Q: How does a nanobody grip a surface where an exposed strand edge and hydrophobic side chains lie among charged residues? The target is ribose-5-phosphate isomerase B from the PVC group.

Target: MKLVLAADPIALNLKDAILAHVKEKGHDVVDVGSTRETNVDYFDCAQTACKLLQAGQADRAILFCGTGMGMSIIANKFAGITASVVETIHSAKMCRAINDANVLALGSMLWGEWNAKLAVDAFLETELADTLPDFKDYLINAKAKIQAIDEANLRIPSHPTA

Starting nanobody: QVQLVESGGGVVQTGDSLMLSCTVSGHTSKDRADGWFRQTPRKQREFVAAIIGEVGIQIYGNSVKGRFTVSRDNAKNMVYLRMNSLKPEDTAVYFCAVTSGKFTTVGYPEDYQYWGQGTQVTVSS

In silico complex, binder last:
Amino acid sequence: MKLVLAADPIALNLKDAILAHVKEKGHDVVDVGSTRETNVDYFDCAQTACKLLQAGQADRAILFCGTGMGMSIIANKFAGITASVVETIHSAKMCRAINDANVLALGSMLWGEWNAKLAVDAFLETELADTLPDFKDYLINAKAKIQAIDEANLRIPSHPTA
Amino acid sequence: QVQLVESGGGVVQTGDSLMLSCTVSGHTSKDRADGWFRQTPRKQREFVAAIIGEVGIQIYGNSVKGRFTVSRDNAKNMVYLRMNSLKPEDTAVYFCAVTSGKFTTVGYPEDYQYWGQGTQVTVSS
Repeated sequence: MKLVLAADPIALNLKDAILAHVKEKGHDVVDVGSTRETNVDYFDCAQTACKLLQAGQADRAILFCGTGMGMSIIANKFAGITASVVETIHSAKMCRAINDANVLALGSMLWGEWNAKLAVDAFLETELADTLPDFKDYLINAKAKIQAIDEANLRIPSHPTA
Repeated sequence: QVQLVESGGGVVQTGDSLMLSCTVSGHTSKDRADGWFRQTPRKQREFVAAIIGEVGIQIYGNSVKGRFTVSRDNAKNMVYLRMNSLKPEDTAVYFCAVTSGKFTTVGYPEDYQYWGQGTQVTVSS
């Protein structure tokens, strides 16, 4: 699948390990920085990754910072993006199965490479309602409700006063 | 055959603006990145800016963010770098570069298969 990766400089070692891992698994990967040669502000590389997702140039994103929290907060400001910061392999699976998350956020201060590779595999291999077939219709409807909440609350209304 | 030709370099003063152009000829992929790099005598090539994919998503190095703008005109096969608020530290040879299609890392010069010959930009105090 098409993946985009973005990382804060504090997370470059973890990002490089995941980049190599997902390439070895046969994914098409774009790394939008930061890198050791390209010092891009993590706010900008997170936005670039989200814009590539919105444009259909990537299927999922994996974002890295110290805790993963800043990356997930930024990504959730973008329409059509559901980002989850996770600290366990199981939650990496379940953000897909329950919420259809298209962005995984990982903290380099919280993850070792071995377990992060397993979390990324779970994130990439899991579809909505996997292991939860009796809840599939509910989960589809829940996703639509969350999207409606986004439309109603994250944008200042531009409705004219007349 | 892909060929790249930069133009628009020159000598300017601190605070001035300058626009570089790059003509990209030959067949290239829709999934490519068009990049600008710069080189001073002391340093390896530094990533300046890139424009990614058909939709044209822009990315900037921190040293130029907010001052430089990358753009592309697909009808004319042109890539541009508008440089505002120039500083003496921006003095360098500027290169445009294009990936052959699929690439891994937007800021890595080794992912760019095609390069222009460079154009000198000199910013006086």

A: It begins with CDR3 hydrogen-bonded to the backbone of target D31, CDR2 against the target helix bearing T48 and L52, and framework K65 forming salt bridges with target D41 and D44. All structures and outcomes here are computed predictions, not measurements. Numbering runs sequentially along each chain, without an antibody scheme, and each trial alters the parent, the best binder so far.

Q: Take F to Y at position 103 and T to Y at position 105. Is predicted binding stronger or weaker?

A: Far weaker. In the parent, these CDR3 residues rest on target V30 and D31; the variant cannot be placed reliably. Crowding along the strand is plausible, but neither tyrosine can be singled out.

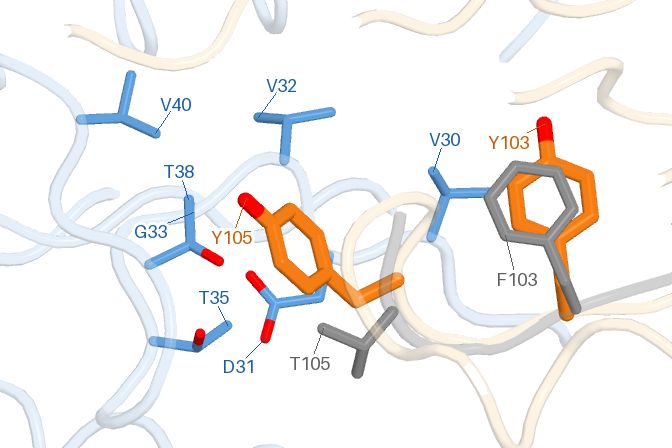
F to Y at position 103 and T to Y at position 105, with old side chains gray, new ones orange and target residues, including V30 and D31, blue. Only one of the repeated predictions is pictured each time, with dashes for its possible hydrogen bonds; the text counts only contacts that most of the models share.

Q: True or false: T to V at position 104 with E to A at position 110 weakens predicted binding.

A: False, it strengthens, and this becomes the parent. Binder V104 keeps the backbone bond to target D31, though threonine's contacts with target L19 and K23 disappear. Position 110 makes no consistent contact either way, so the contacts leave the gain unexplained.

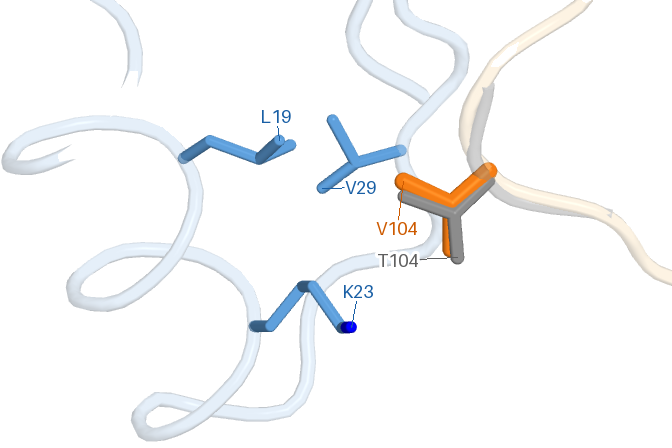
T to V at position 104, near target L19, K23 and V29.

Q: I'm worried that E to F at position 54 with G to S at position 56 might wreck binding. Should I be?

A: Yes, binding is predicted to worsen. In CDR2, position 54 still grazes target Q57, while 56 loses that faint contact. Phenylalanine may be left exposed, or the loop may need glycine's flexibility.

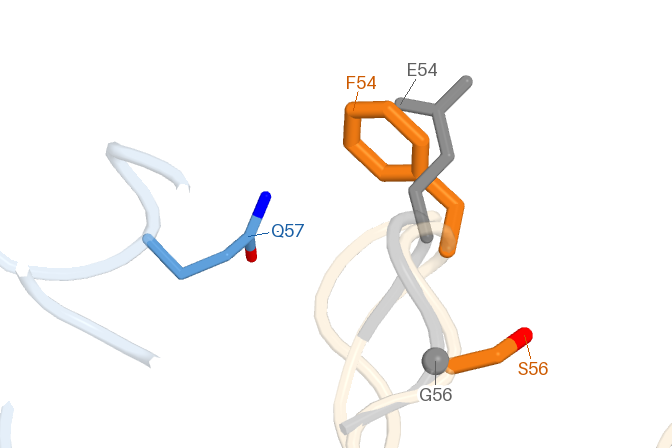
E to F at position 54 and G to S at position 56, beside target Q57.

Q: Stronger or weaker with G to A at position 53 and F to G at position 103?

A: Neither; predicted binding is about equal, so the parent stays. Binder A53 loses a faint contact with target Q57. Where F103 only brushes target V29, G103 makes backbone hydrogen bonds to target K23 and V29, and binder T105 gains a bond to target D31. These may offset losing the ring.

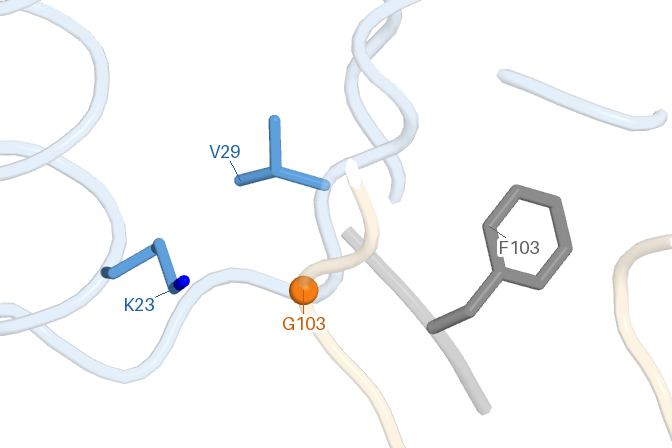
F to G at position 103 near target K23 and V29, with the old binder laid onto the new pose.

Q: True or false: F to L at position 103 with V to T at position 104 makes a weaker binder.

A: True, in the prediction. Position 103 still skims target V29 and 104 keeps its backbone bond to target D31, so the contacts offer no explanation. Together with the earlier gain, this hints that valine suits 104 better than threonine.

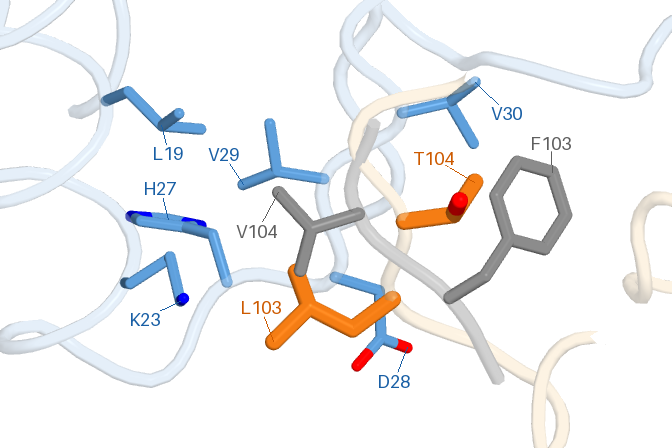
F to L at position 103 and V to T at position 104, near target L19, K23 and V29.

Q: Should I worry about G to D at position 53?

A: Yes, predicted binding falls sharply. Aspartate presses against target Q57, which glycine hardly reaches. Closer contact need not help: it may strip water from the carboxylate or strain CDR2.

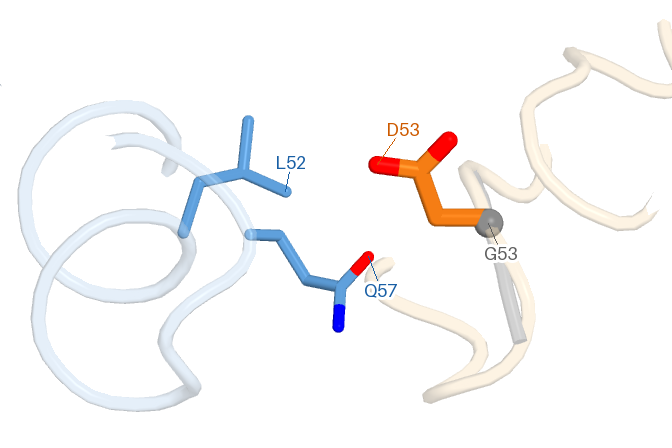
G to D at position 53, beside target L52 and Q57.

Q: Which word fits E to I at position 54, stronger or weaker?

A: Neither; modelled binding is about level, and the parent stays. Both side chains just graze target Q57, suggesting that this position contributes little. Binder T105 gains a hydrogen bond to target D31 without evident benefit.

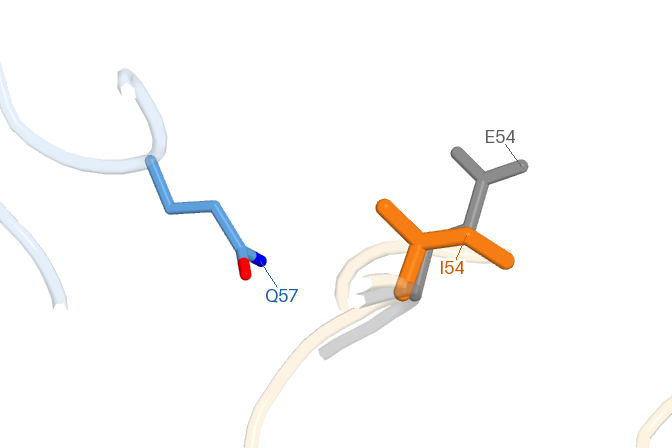
E to I at position 54, beside target Q57.

Q: True or false: V to Y at position 104 with T to Y at position 105 weakens binding.

A: True, the predicted loss is large. Both parent residues engage target D31, one through its backbone and one by packing, whereas the variant has no dependable pose. Tyrosine at 105 now features in two severe losses, though never alone.

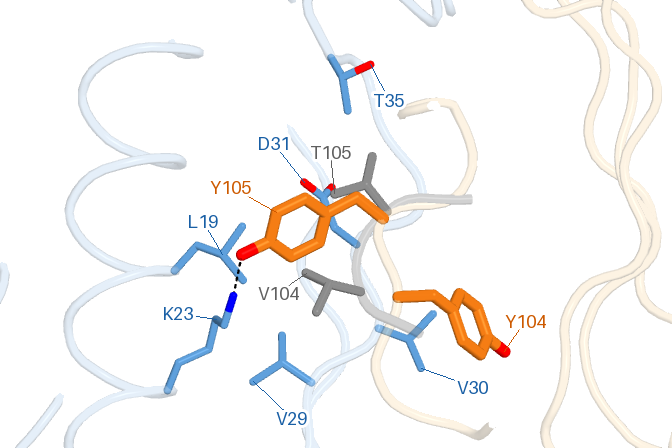
V to Y at position 104 and T to Y at position 105, near target L19, V29 and D31.

Q: Could I to E at position 59 wreck binding?

A: No, predicted binding hardly moves, and the parent stays. Binder I59 lies against target V32, V40, C45 and T48. Glutamate loses C45 but keeps the rest and hydrogen-bonds to T48, which may repay the cost of bringing in a charge.

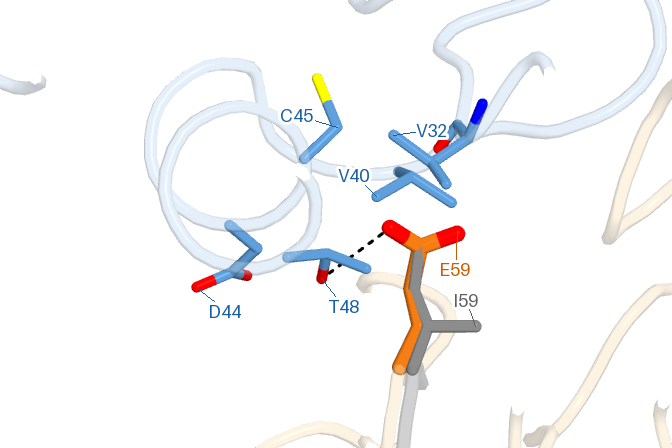
I to E at position 59, among target V32, V40, C45 and T48.

Q: Stronger or weaker with G to F at position 56 and I to K at position 57?

A: Much weaker by prediction, with no trustworthy placement. Parent G56 brushes target Q57, while I57 nestles against target T48, K51 and L52. Lysine could repel K51, or phenylalanine could distort the loop.

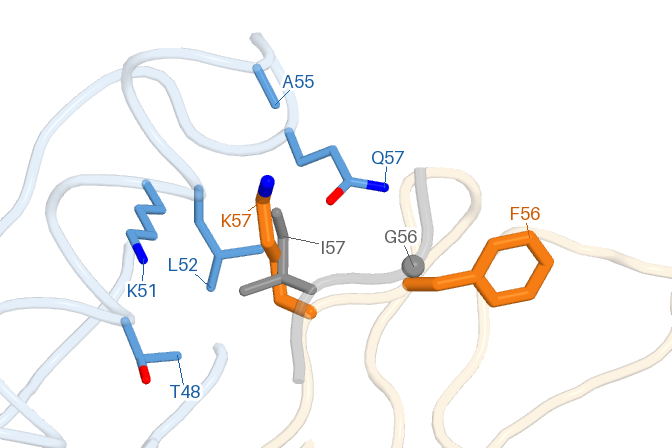
G to F at position 56 and I to K at position 57, near target K51, L52 and Q57.

Q: True or false: I to D at position 57 with V to A at position 104 weakens binding.

A: True, predicted binding drops steeply, and the pose is uncertain. Alanine could in principle retain the backbone bond to target D31, so suspicion falls on a short, charged aspartate replacing isoleucine's packing on the helix. The pair cannot prove that.

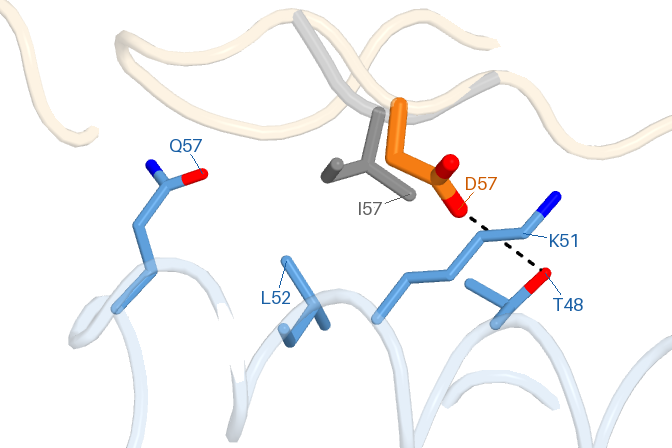
I to D at position 57, near target T48, K51 and L52.

Q: Should V to I at position 104 with G to K at position 107 worry me?

A: Yes, binding is expected to be far worse, and no clear pose emerges. In the parent, these positions use their backbones to bond with target D31 and T38, respectively. Such close approaches may leave little room, especially for lysine in place of glycine.

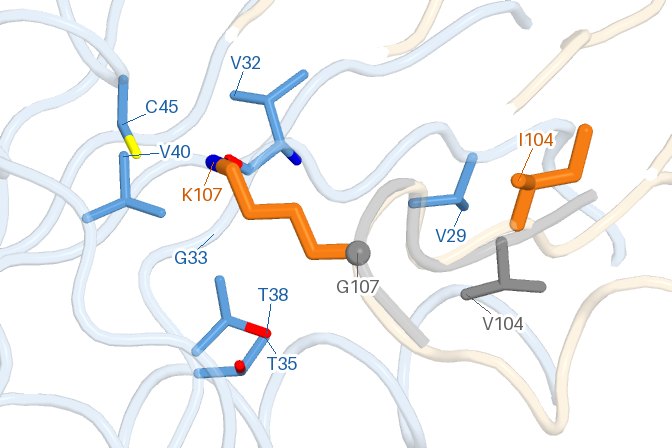
V to I at position 104 and G to K at position 107, near target V29, V32 and T38.

Q: Pick the word for G to Y at position 56 with T to K at position 105: stronger or weaker?

A: Weaker, as modelled. Binder Y56 loses glycine's light touch on target Q57, while K105 keeps target D31 and also reaches L19 and T35. That wider reach does not rescue the pair, and either replacement could be responsible.

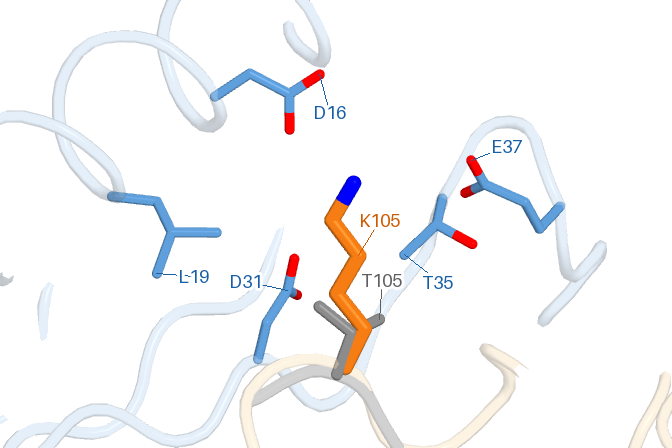
T to K at position 105, among target L19, D31 and T35.

Q: True or false: F to L at position 103 with Y to H at position 108 weakens binding.

A: False; predicted binding barely shifts, so the parent stays. Leucine trades a glancing contact with target V29 for packing against V30. Histidine keeps the hydrogen bond to target E37 but loses tyrosine's packing on T35 and E37. The effects may be small or may cancel.

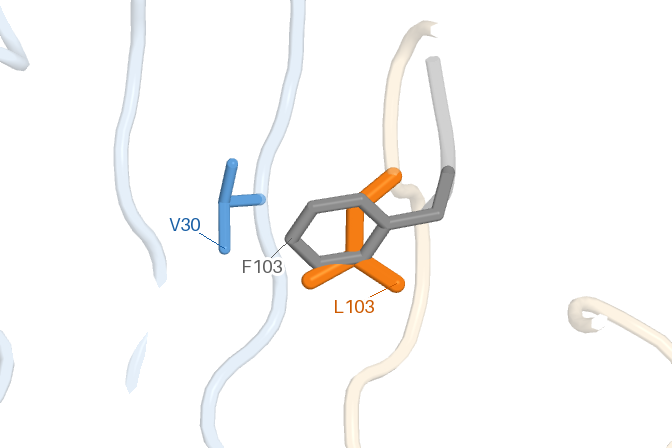
F to L at position 103, beside target V30.

Q: I'm worried about A to I at position 33. Should I be?

A: No, predicted binding improves greatly, making this the parent. Alanine in CDR1 has no lasting contact, whereas isoleucine reaches target V30. Binder K102 gains a backbone bond to target V29 and T105 a hydrogen bond to target D31, although Y108 stops packing against target E37. Covering the hydrophobic valine may help seat CDR3 along the strand.

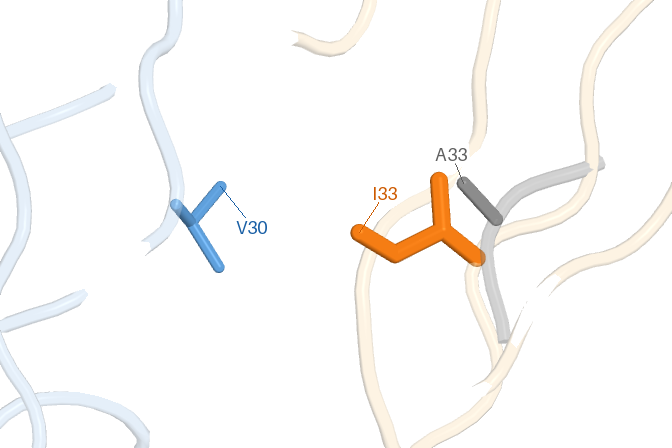
A to I at position 33, beside target V30.

Q: Stronger or weaker with I to L at position 57 and D to S at position 111?

A: Stronger in the prediction, and both are kept. Leucine retains contact with target T48, K51 and L52, and position 111 has no stable contact before or after. Binder N62 loses a hydrogen bond to target N39 and its packing on D41. Leucine may fit better, or shedding negative charge may suit this acidic site; the contacts do not decide it.

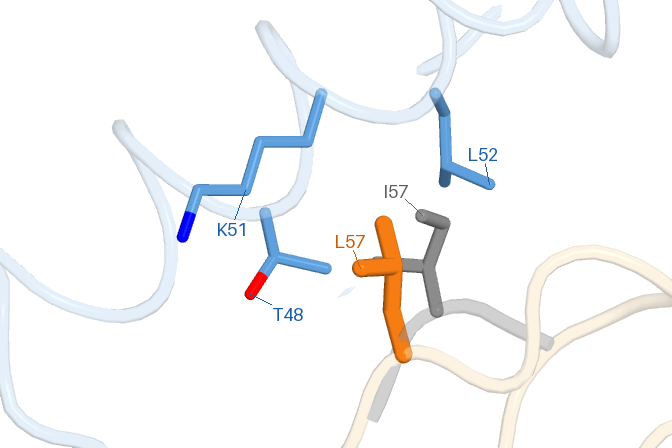
I to L at position 57, against target T48, K51 and L52.

Q: Which design comes out best overall?

A: That one, predicted to bind far better than the start. It carries I33, L57, V104, A110 and S111: QVQLVESGGGVVQTGDSLMLSCTVSGHTSKDRIDGWFRQTPRKQREFVAAIIGEVGLQIYGNSVKGRFTVSRDNAKNMVYLRMNSLKPEDTAVYFCAVTSGKFVTVGYPASYQYWGQGTQVTVSS

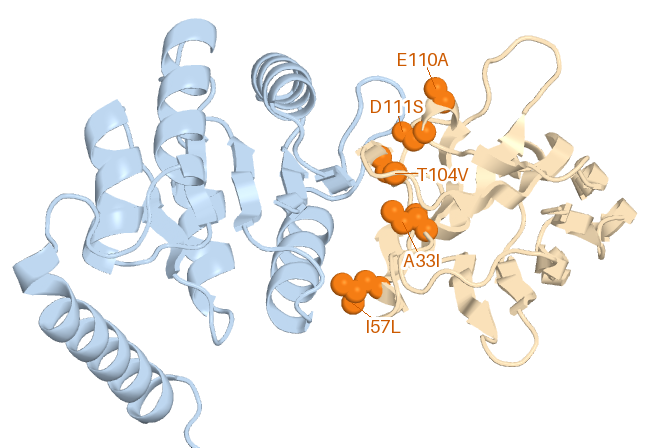
The final complex, with the target pale blue, the binder pale orange and side chains that differ from the start as orange spheres.

Q: What does this target want from a binder?

A: The predictions favor a CDR3 whose backbone at 102, 104 and 106 pairs with target V29 and D31, supported by isoleucine at binder 33 over target V30, the clearest single gain. They lean toward valine at 104, threonine at 105 and a branched hydrophobic residue at 57 against the helix. Binder K65 and K102 supply salt bridges and N62 holds the target's N39 loop, though none is varied. Binder 54, 59 and 103 appear more tolerant. The predictions argue against aspartate at 53 and, less certainly because the replacements are paired, against charge at 57, bulk at 105 and losing glycine at 56 or 107.